Q: A tryptophan in a helix marks one patch of ubiquitin from Sulfolobaceae. What makes a nanobody suit this target?

The target sequence is MIKIVLKGPLVSQIGKREIEINATSIFEALSSIDNGKSILIDRNNKIRAGYIILVNGKDWRMLESNYLQPNDIIEIIPVNHGG

The starting nanobody is QVQLVESGGGLVQAGGSLRLSCAASGYTSGISDMGWYRQAPGKERELVAGISIRSGRTYYADSVKGRFTISRDNAKNTVYLQMNSLKPEDTAVYYCAAYDKEDGGRMYWGQGTQVTVSS

Predicted starting complex, target first:
Amino acid sequence: MIKIVLKGPLVSQIGKREIEINATSIFEALSSIDNGKSILIDRNNKIRAGYIILVNGKDWRMLESNYLQPNDIIEIIPVNHGG
Amino acid sequence: QVQLVESGGGLVQAGGSLRLSCAASGYTSGISDMGWYRQAPGKERELVAGISIRSGRTYYADSVKGRFTISRDNAKNTVYLQMNSLKPEDTAVYYCAAYDKEDGGRMYWGQGTQVTVSS
């Protein structure tokens, strides 16, 4: 079970502040939130720019692997930089 | 671009074995993880086994632990899934996946290979 914490405008876009899901990778977790709407993942299966994504407080790019552990917390923070 | 070519699927009797292969080609230098997912009819796609390219650390779903082994041939950019003691519940389409952390977290998928385990 993974906990996802949404921030800023994302709360309104998704309709929830916190979500608990079963996911085993960062990509799976983000895809589940997107639910086909391409909010977080683009049409080329890439994570969209404009978000800070933290796993237990650490940026996803600094993690050694894409895989998650039970009770991991993902925070998704939109950043407003014009693009 | 990364291309993934899968092989090794088929029909096998319960208790049997299969070995899946997945060869990655193209611009592979940014791939940080490779693995196998499966999707059975009426179920969500699930991670079966994964391997971190730099560390060699492996992950297995509980349902396959002790029966399946993921391995990698660094010289060939190829990962293998050795599936032993197969059960009818292992029947699914198996997809190779590669995660390119350096290309915005892009996930690449193979075409899928059918594994059917008969009793």

A: Every structure and binding effect here is computed, with nothing measured. Numbering runs sequentially along each chain, without an antibody scheme. Swaps are always in the nanobody, and each step is compared with the parent sequence, the best so far.

Q: What about aspartate in place of Gly50 in CDR2, with glutamate in place of Gly104 in CDR3?

A: The start has no reliable pose, so neither glycine has known contacts. Predicted binding is reduced, and no pose emerges to explain why.

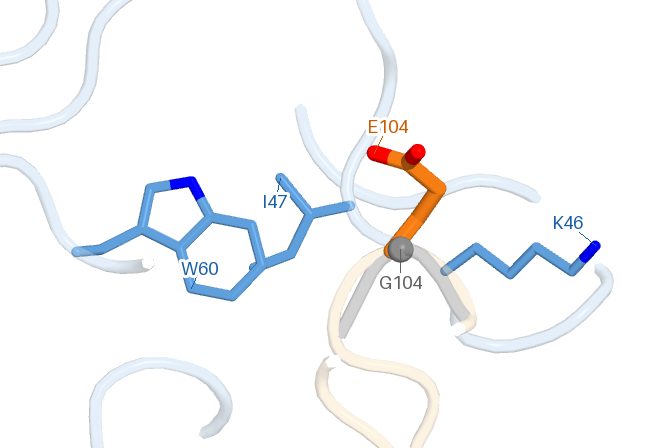
Glutamate replaces Gly104 near target Lys46, Ile47 and Trp60, with old side chains gray, new ones orange and the target blue. In every panel, a dashed line is a polar contact in that particular model; some don't hold up in repeat predictions, and the text doesn't count them.

Q: And lysine in place of Tyr99 in CDR3?

A: The tyrosine's partners are unknown too. The swap is expected to hurt, and the complex stays too uncertain to interpret.

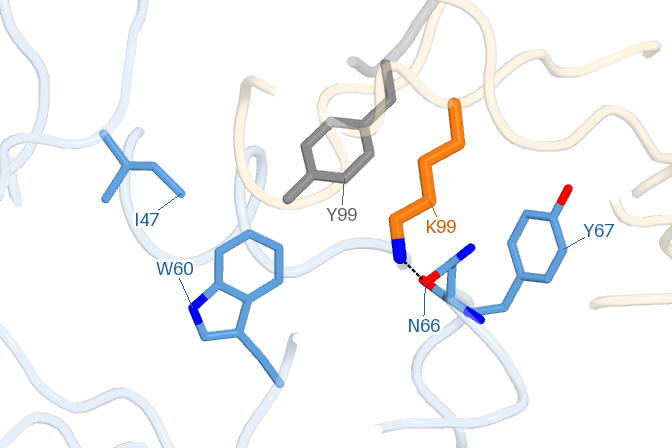
Lysine replaces Tyr99 near target Ile47, Trp60, Asn66 and Tyr67.

Q: Asparagine in place of Ser32 in CDR1, with valine in place of Ser52 in CDR2?

A: Neither serine has a defined partner. Predicted binding is greatly improved, and this becomes the parent sequence. Asn32 hydrogen-bonds to the backbone of target Glu64, while Val52 rests against that residue. They may anchor the loop together, but their effects cannot be separated.

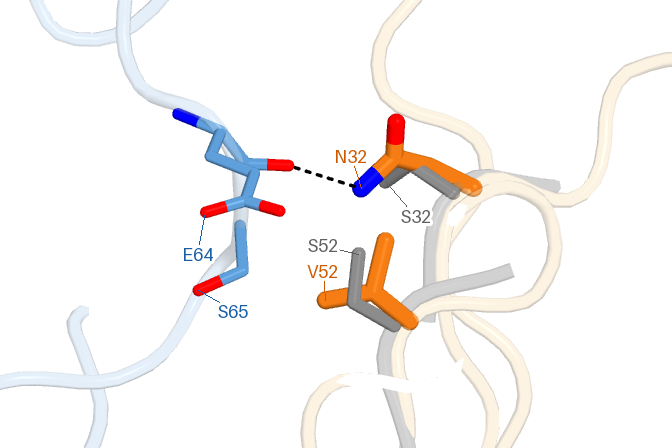
Asparagine replaces Ser32 and valine replaces Ser52 near target Glu64 and Ser65.

Q: Phenylalanine in place of Tyr99, which now lies against target Asn66?

A: It is predicted to be tolerated, and the parent stays. The ring touches target Phe27, Ile47, Trp60 and Asn66, but nanobody Gly104 loses its backbone bond to target Ile47, perhaps offsetting the gain.

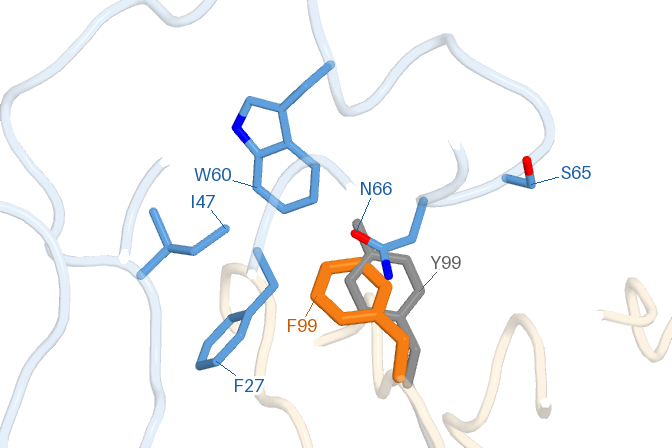
Phenylalanine replaces Tyr99 near target Phe27, Ile47, Trp60 and Asn66.

Q: Glycine in place of Lys101 and valine in place of Arg106, both in CDR3?

A: Lys101 hydrogen-bonds to the backbone of target Leu63. Arg106 does so with target Asn44 and lies against target Lys46, despite their like charges. The pair is predicted to be very damaging. Val106 still touches Lys46, but both bonds vanish and the pose shifts, so either loss could be responsible.

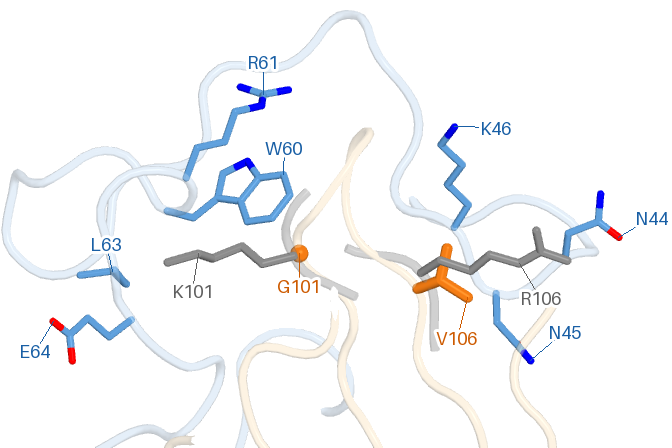
Glycine replaces Lys101 and valine replaces Arg106 near target Asn44, Lys46 and Leu63.

Q: Lysine in place of Tyr99 in this parent, where the ring meets target Asn66?

A: Predicted binding is sharply reduced. The lysine bonds to the backbone at target Trp60 and Leu63, but nanobody Ser55 and Arg57 lose their hold on target Glu64. A charge may sit poorly in this partly hydrophobic spot.

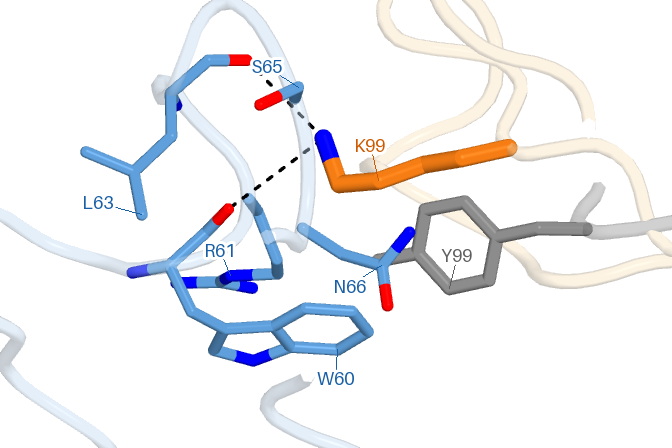
Lysine replaces Tyr99 near target Trp60, Leu63 and Asn66.

Q: Lysine in place of Gly50, which only grazes target Tyr67?

A: That is expected to hurt badly. No dependable pose remains, possibly because a long side chain has no room.

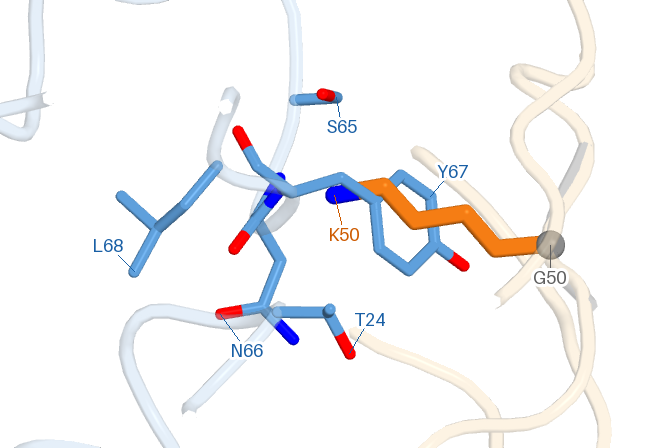
Lysine replaces Gly50, overlaid on the parent's pose near target Asn66 and Tyr67.

Q: Tryptophan in place of Tyr59 in CDR2, with serine in place of Gly104?

A: Tyr59 leans on target Tyr67, and Gly104 pairs backbones with target Ile47. Predicted binding is unchanged, so neither swap is kept. Both contacts survive. Trp59 also reaches target Thr24 and the Leu68 backbone, and Ser104 touches target Lys46, without evident benefit.

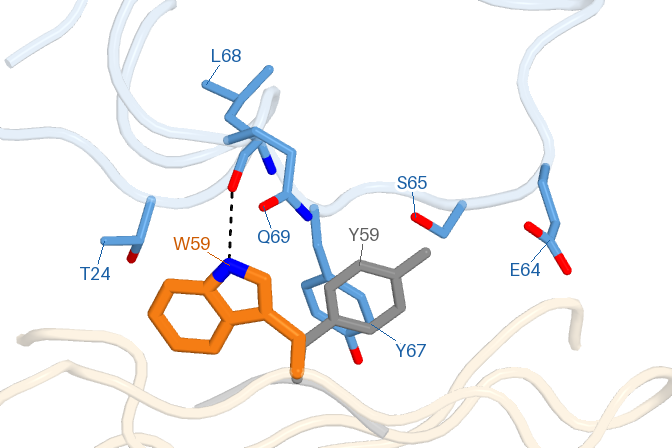
Tryptophan replaces Tyr59 near target Thr24, Tyr67 and Leu68.

Q: Asparagine in place of Tyr99, the neighbor of target Asn66?

A: Predicted binding is unchanged, as is the parent. Asparagine keeps that contact, suggesting it does not require a ring.

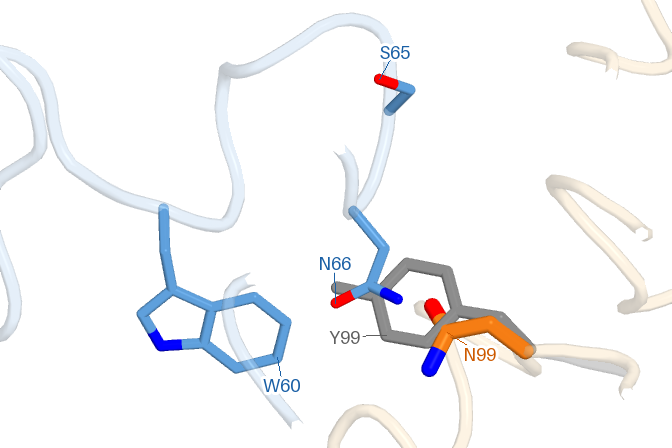
Asparagine replaces Tyr99 near target Trp60, Ser65 and Asn66.

Q: Histidine in place of Asn32, which bonds to the backbone of target Glu64?

A: The swap is expected to hurt. Histidine keeps the bond and adds contact with target Ser65, while nanobody Gly104 parts from target Ile47. That pairing also breaks in a tolerated variant, so the cause is unclear.

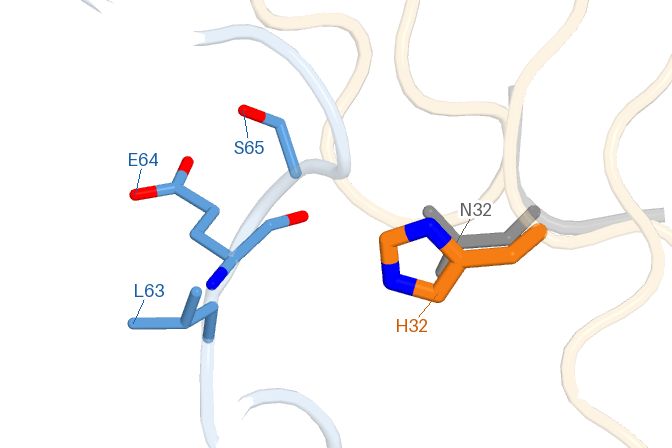
Histidine replaces Asn32 near target Leu63, Glu64 and Ser65.

Q: Threonine in place of Tyr99, again beside target Asn66?

A: Predicted binding is reduced. Threonine hardly reaches Asn66, and nanobody Asp33 loses its bond to that residue's backbone. The short, branched side chain probably fills the space poorly.

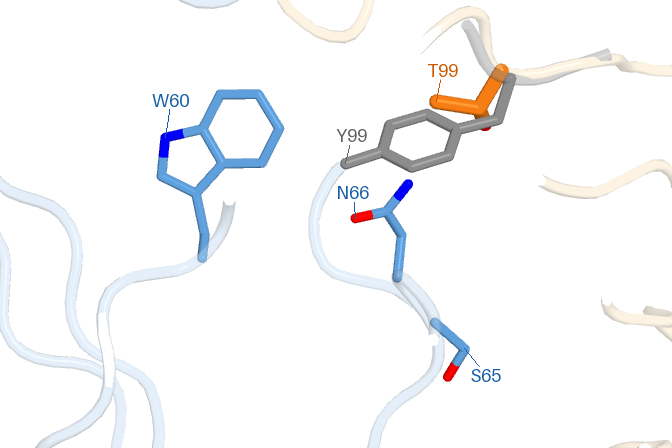
Threonine replaces Tyr99 near target Trp60, Ser65 and Asn66.

Q: Tyrosine in place of Gly50, with its faint contact to target Tyr67?

A: It is predicted to be severely damaging. As with lysine, the pose becomes unreliable, which again suggests crowding.

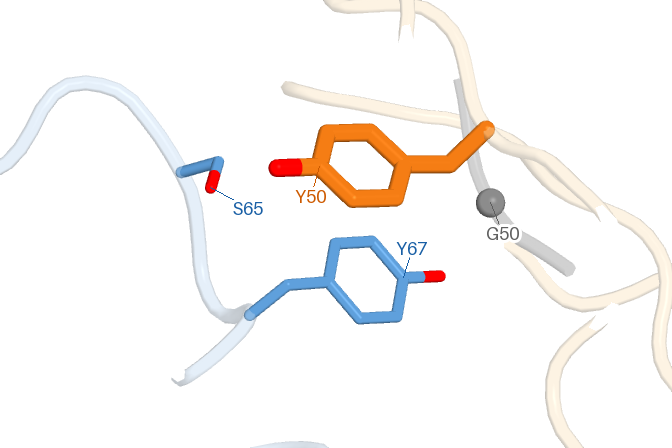
Tyrosine replaces Gly50 near target Ser65 and Tyr67.

Q: Threonine in place of Lys101, which bonds to the backbone of target Leu63?

A: Predicted binding is greatly reduced. Threonine, like glycine earlier, makes no lasting target contact. Lysine's length probably matters, letting its amine reach a backbone carbonyl.

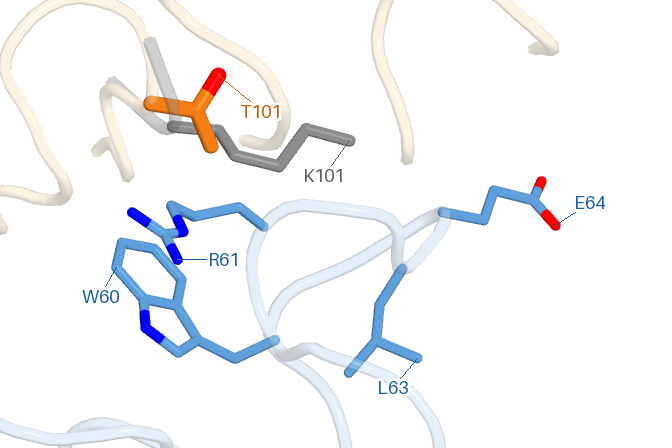
Threonine replaces Lys101 near target Trp60, Arg61 and Leu63.

Q: Phenylalanine in place of Met107 in CDR3?

A: The methionine touches target Phe27, and its backbone bonds to target Asn45. The swap is predicted to be advantageous and enters the parent sequence. Phe107 keeps the backbone pairing and nestles against target Phe27, Asn45, Ile47 and Asn66, probably covering this patch more fully. Nanobody Gly105 takes over the Ile47 pairing from Gly104.

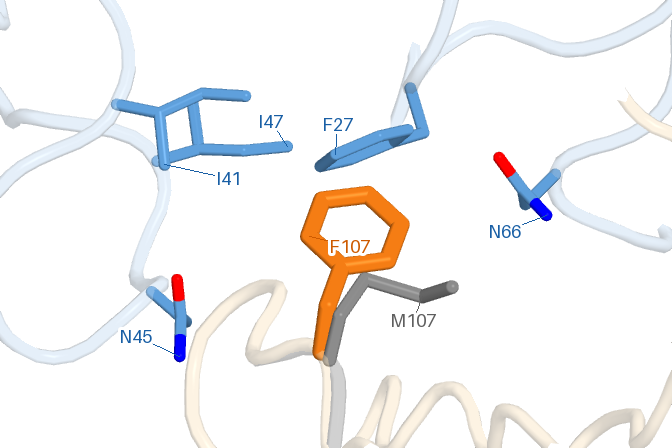
Phenylalanine replaces Met107 near target Phe27, Asn45, Ile47 and Asn66.

Q: Aspartate in place of Arg106, which bonds to target Asn44 and lies along target Lys46?

A: This is expected to hurt greatly. Aspartate loses both contacts and only brushes target Ile47 and Trp60, while nanobody Lys101 releases target Leu63. Arginine's reach and hydrogen bonding seem to count for more than a charge opposite to Lys46.

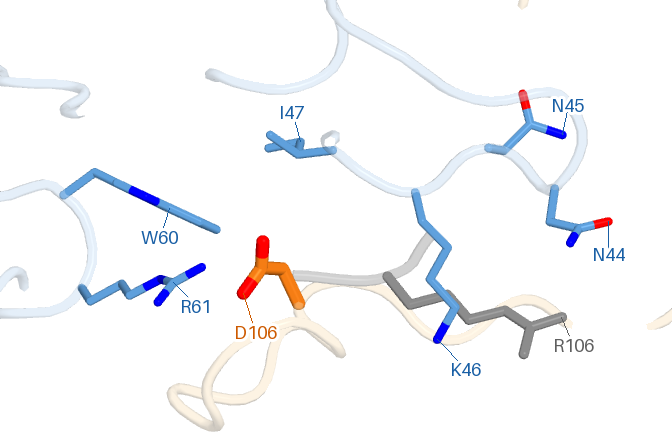
Aspartate replaces Arg106 near target Asn44, Lys46, Ile47 and Trp60.

Q: Phenylalanine in place of Tyr99, still against target Asn66, now that the nanobody carries Phe107?

A: Predicted binding is improved, and the swap is kept. Phe99 contacts target Ile47, Trp60 and Asn66. The two phenylalanines may form a joint hydrophobic surface, which could explain why this swap was merely tolerated alongside Met107.

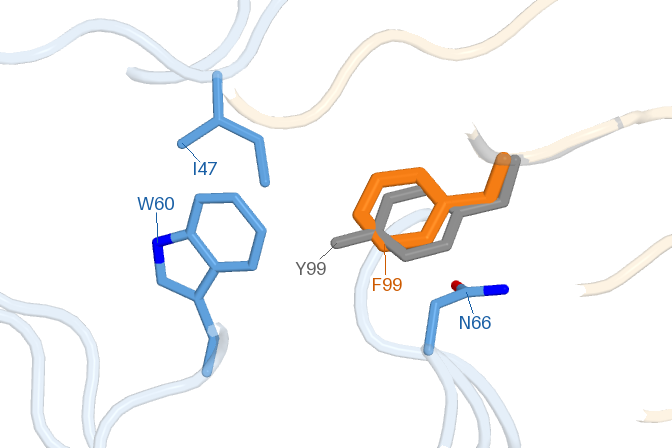
Phenylalanine replaces Tyr99 near target Ile47, Trp60 and Asn66.

Q: Leucine in place of Met34 in CDR1, whose backbone bonds to target Tyr67?

A: It is expected to help and joins the parent sequence. The backbone bond persists. Nanobody Val52 and Tyr59 gain contact with target Ser65 and Leu68 respectively, while nanobody Asn32 and Arg57 lose their bonds to target Glu64. These contacts do not clearly explain the gain.

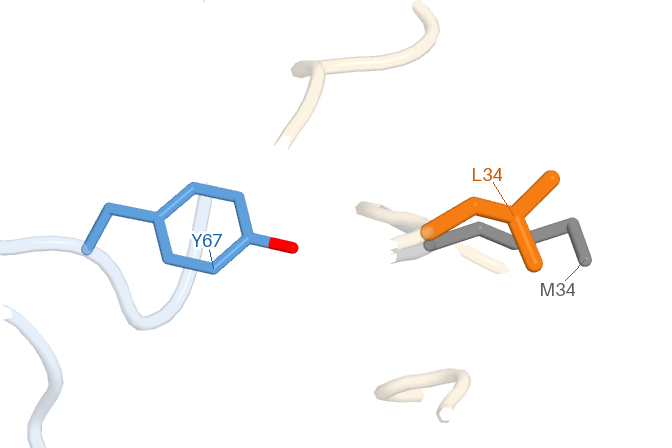
Leucine replaces Met34 near target Tyr67.

Q: Which design is best overall?

A: The one carrying Asn32, Leu34, Val52, Phe99 and Phe107. Its modelled interface is confident, and predicted binding is greatly improved over the start.

Its sequence is QVQLVESGGGLVQAGGSLRLSCAASGYTSGINDLGWYRQAPGKERELVAGIVIRSGRTYYADSVKGRFTISRDNAKNTVYLQMNSLKPEDTAVYYCAAFDKEDGGRFYWGQGTQVTVSS

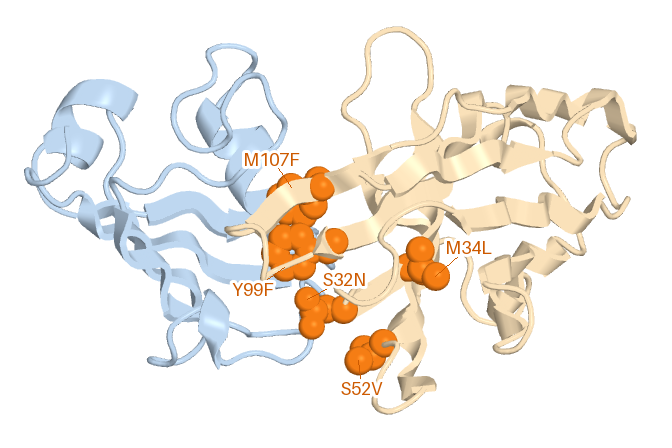
The final complex shows the target in pale blue, the nanobody in pale orange and the changed side chains as orange spheres.

Q: What does this target want from a binder?

A: The predictions favor phenylalanines at nanobody positions 99 and 107, together covering target Phe27, Ile47, Trp60 and Asn66. Framework Tyr37, Arg45 and Trp109 also surround target Phe27.

They favor long, basic nanobody side chains at 101 and 106, reaching the target backbone at Arg61, Leu63 and Asn44. Nanobody Asp103 forms a salt bridge with target Lys46, and the backbones of nanobody Gly105 and Phe107 pair with target Ile47 and Asn45.

Along the target loop from Glu64 to Leu68, they favor the nanobody's hydrogen-bonding Asp33 and the nonpolar surfaces of its Val52 and Tyr59, with asparagine at 32 and leucine at 34.

They disfavor replacing nanobody Gly50 with anything bulky, shortening 101 or 106, and placing histidine at 32 or lysine or threonine at 99.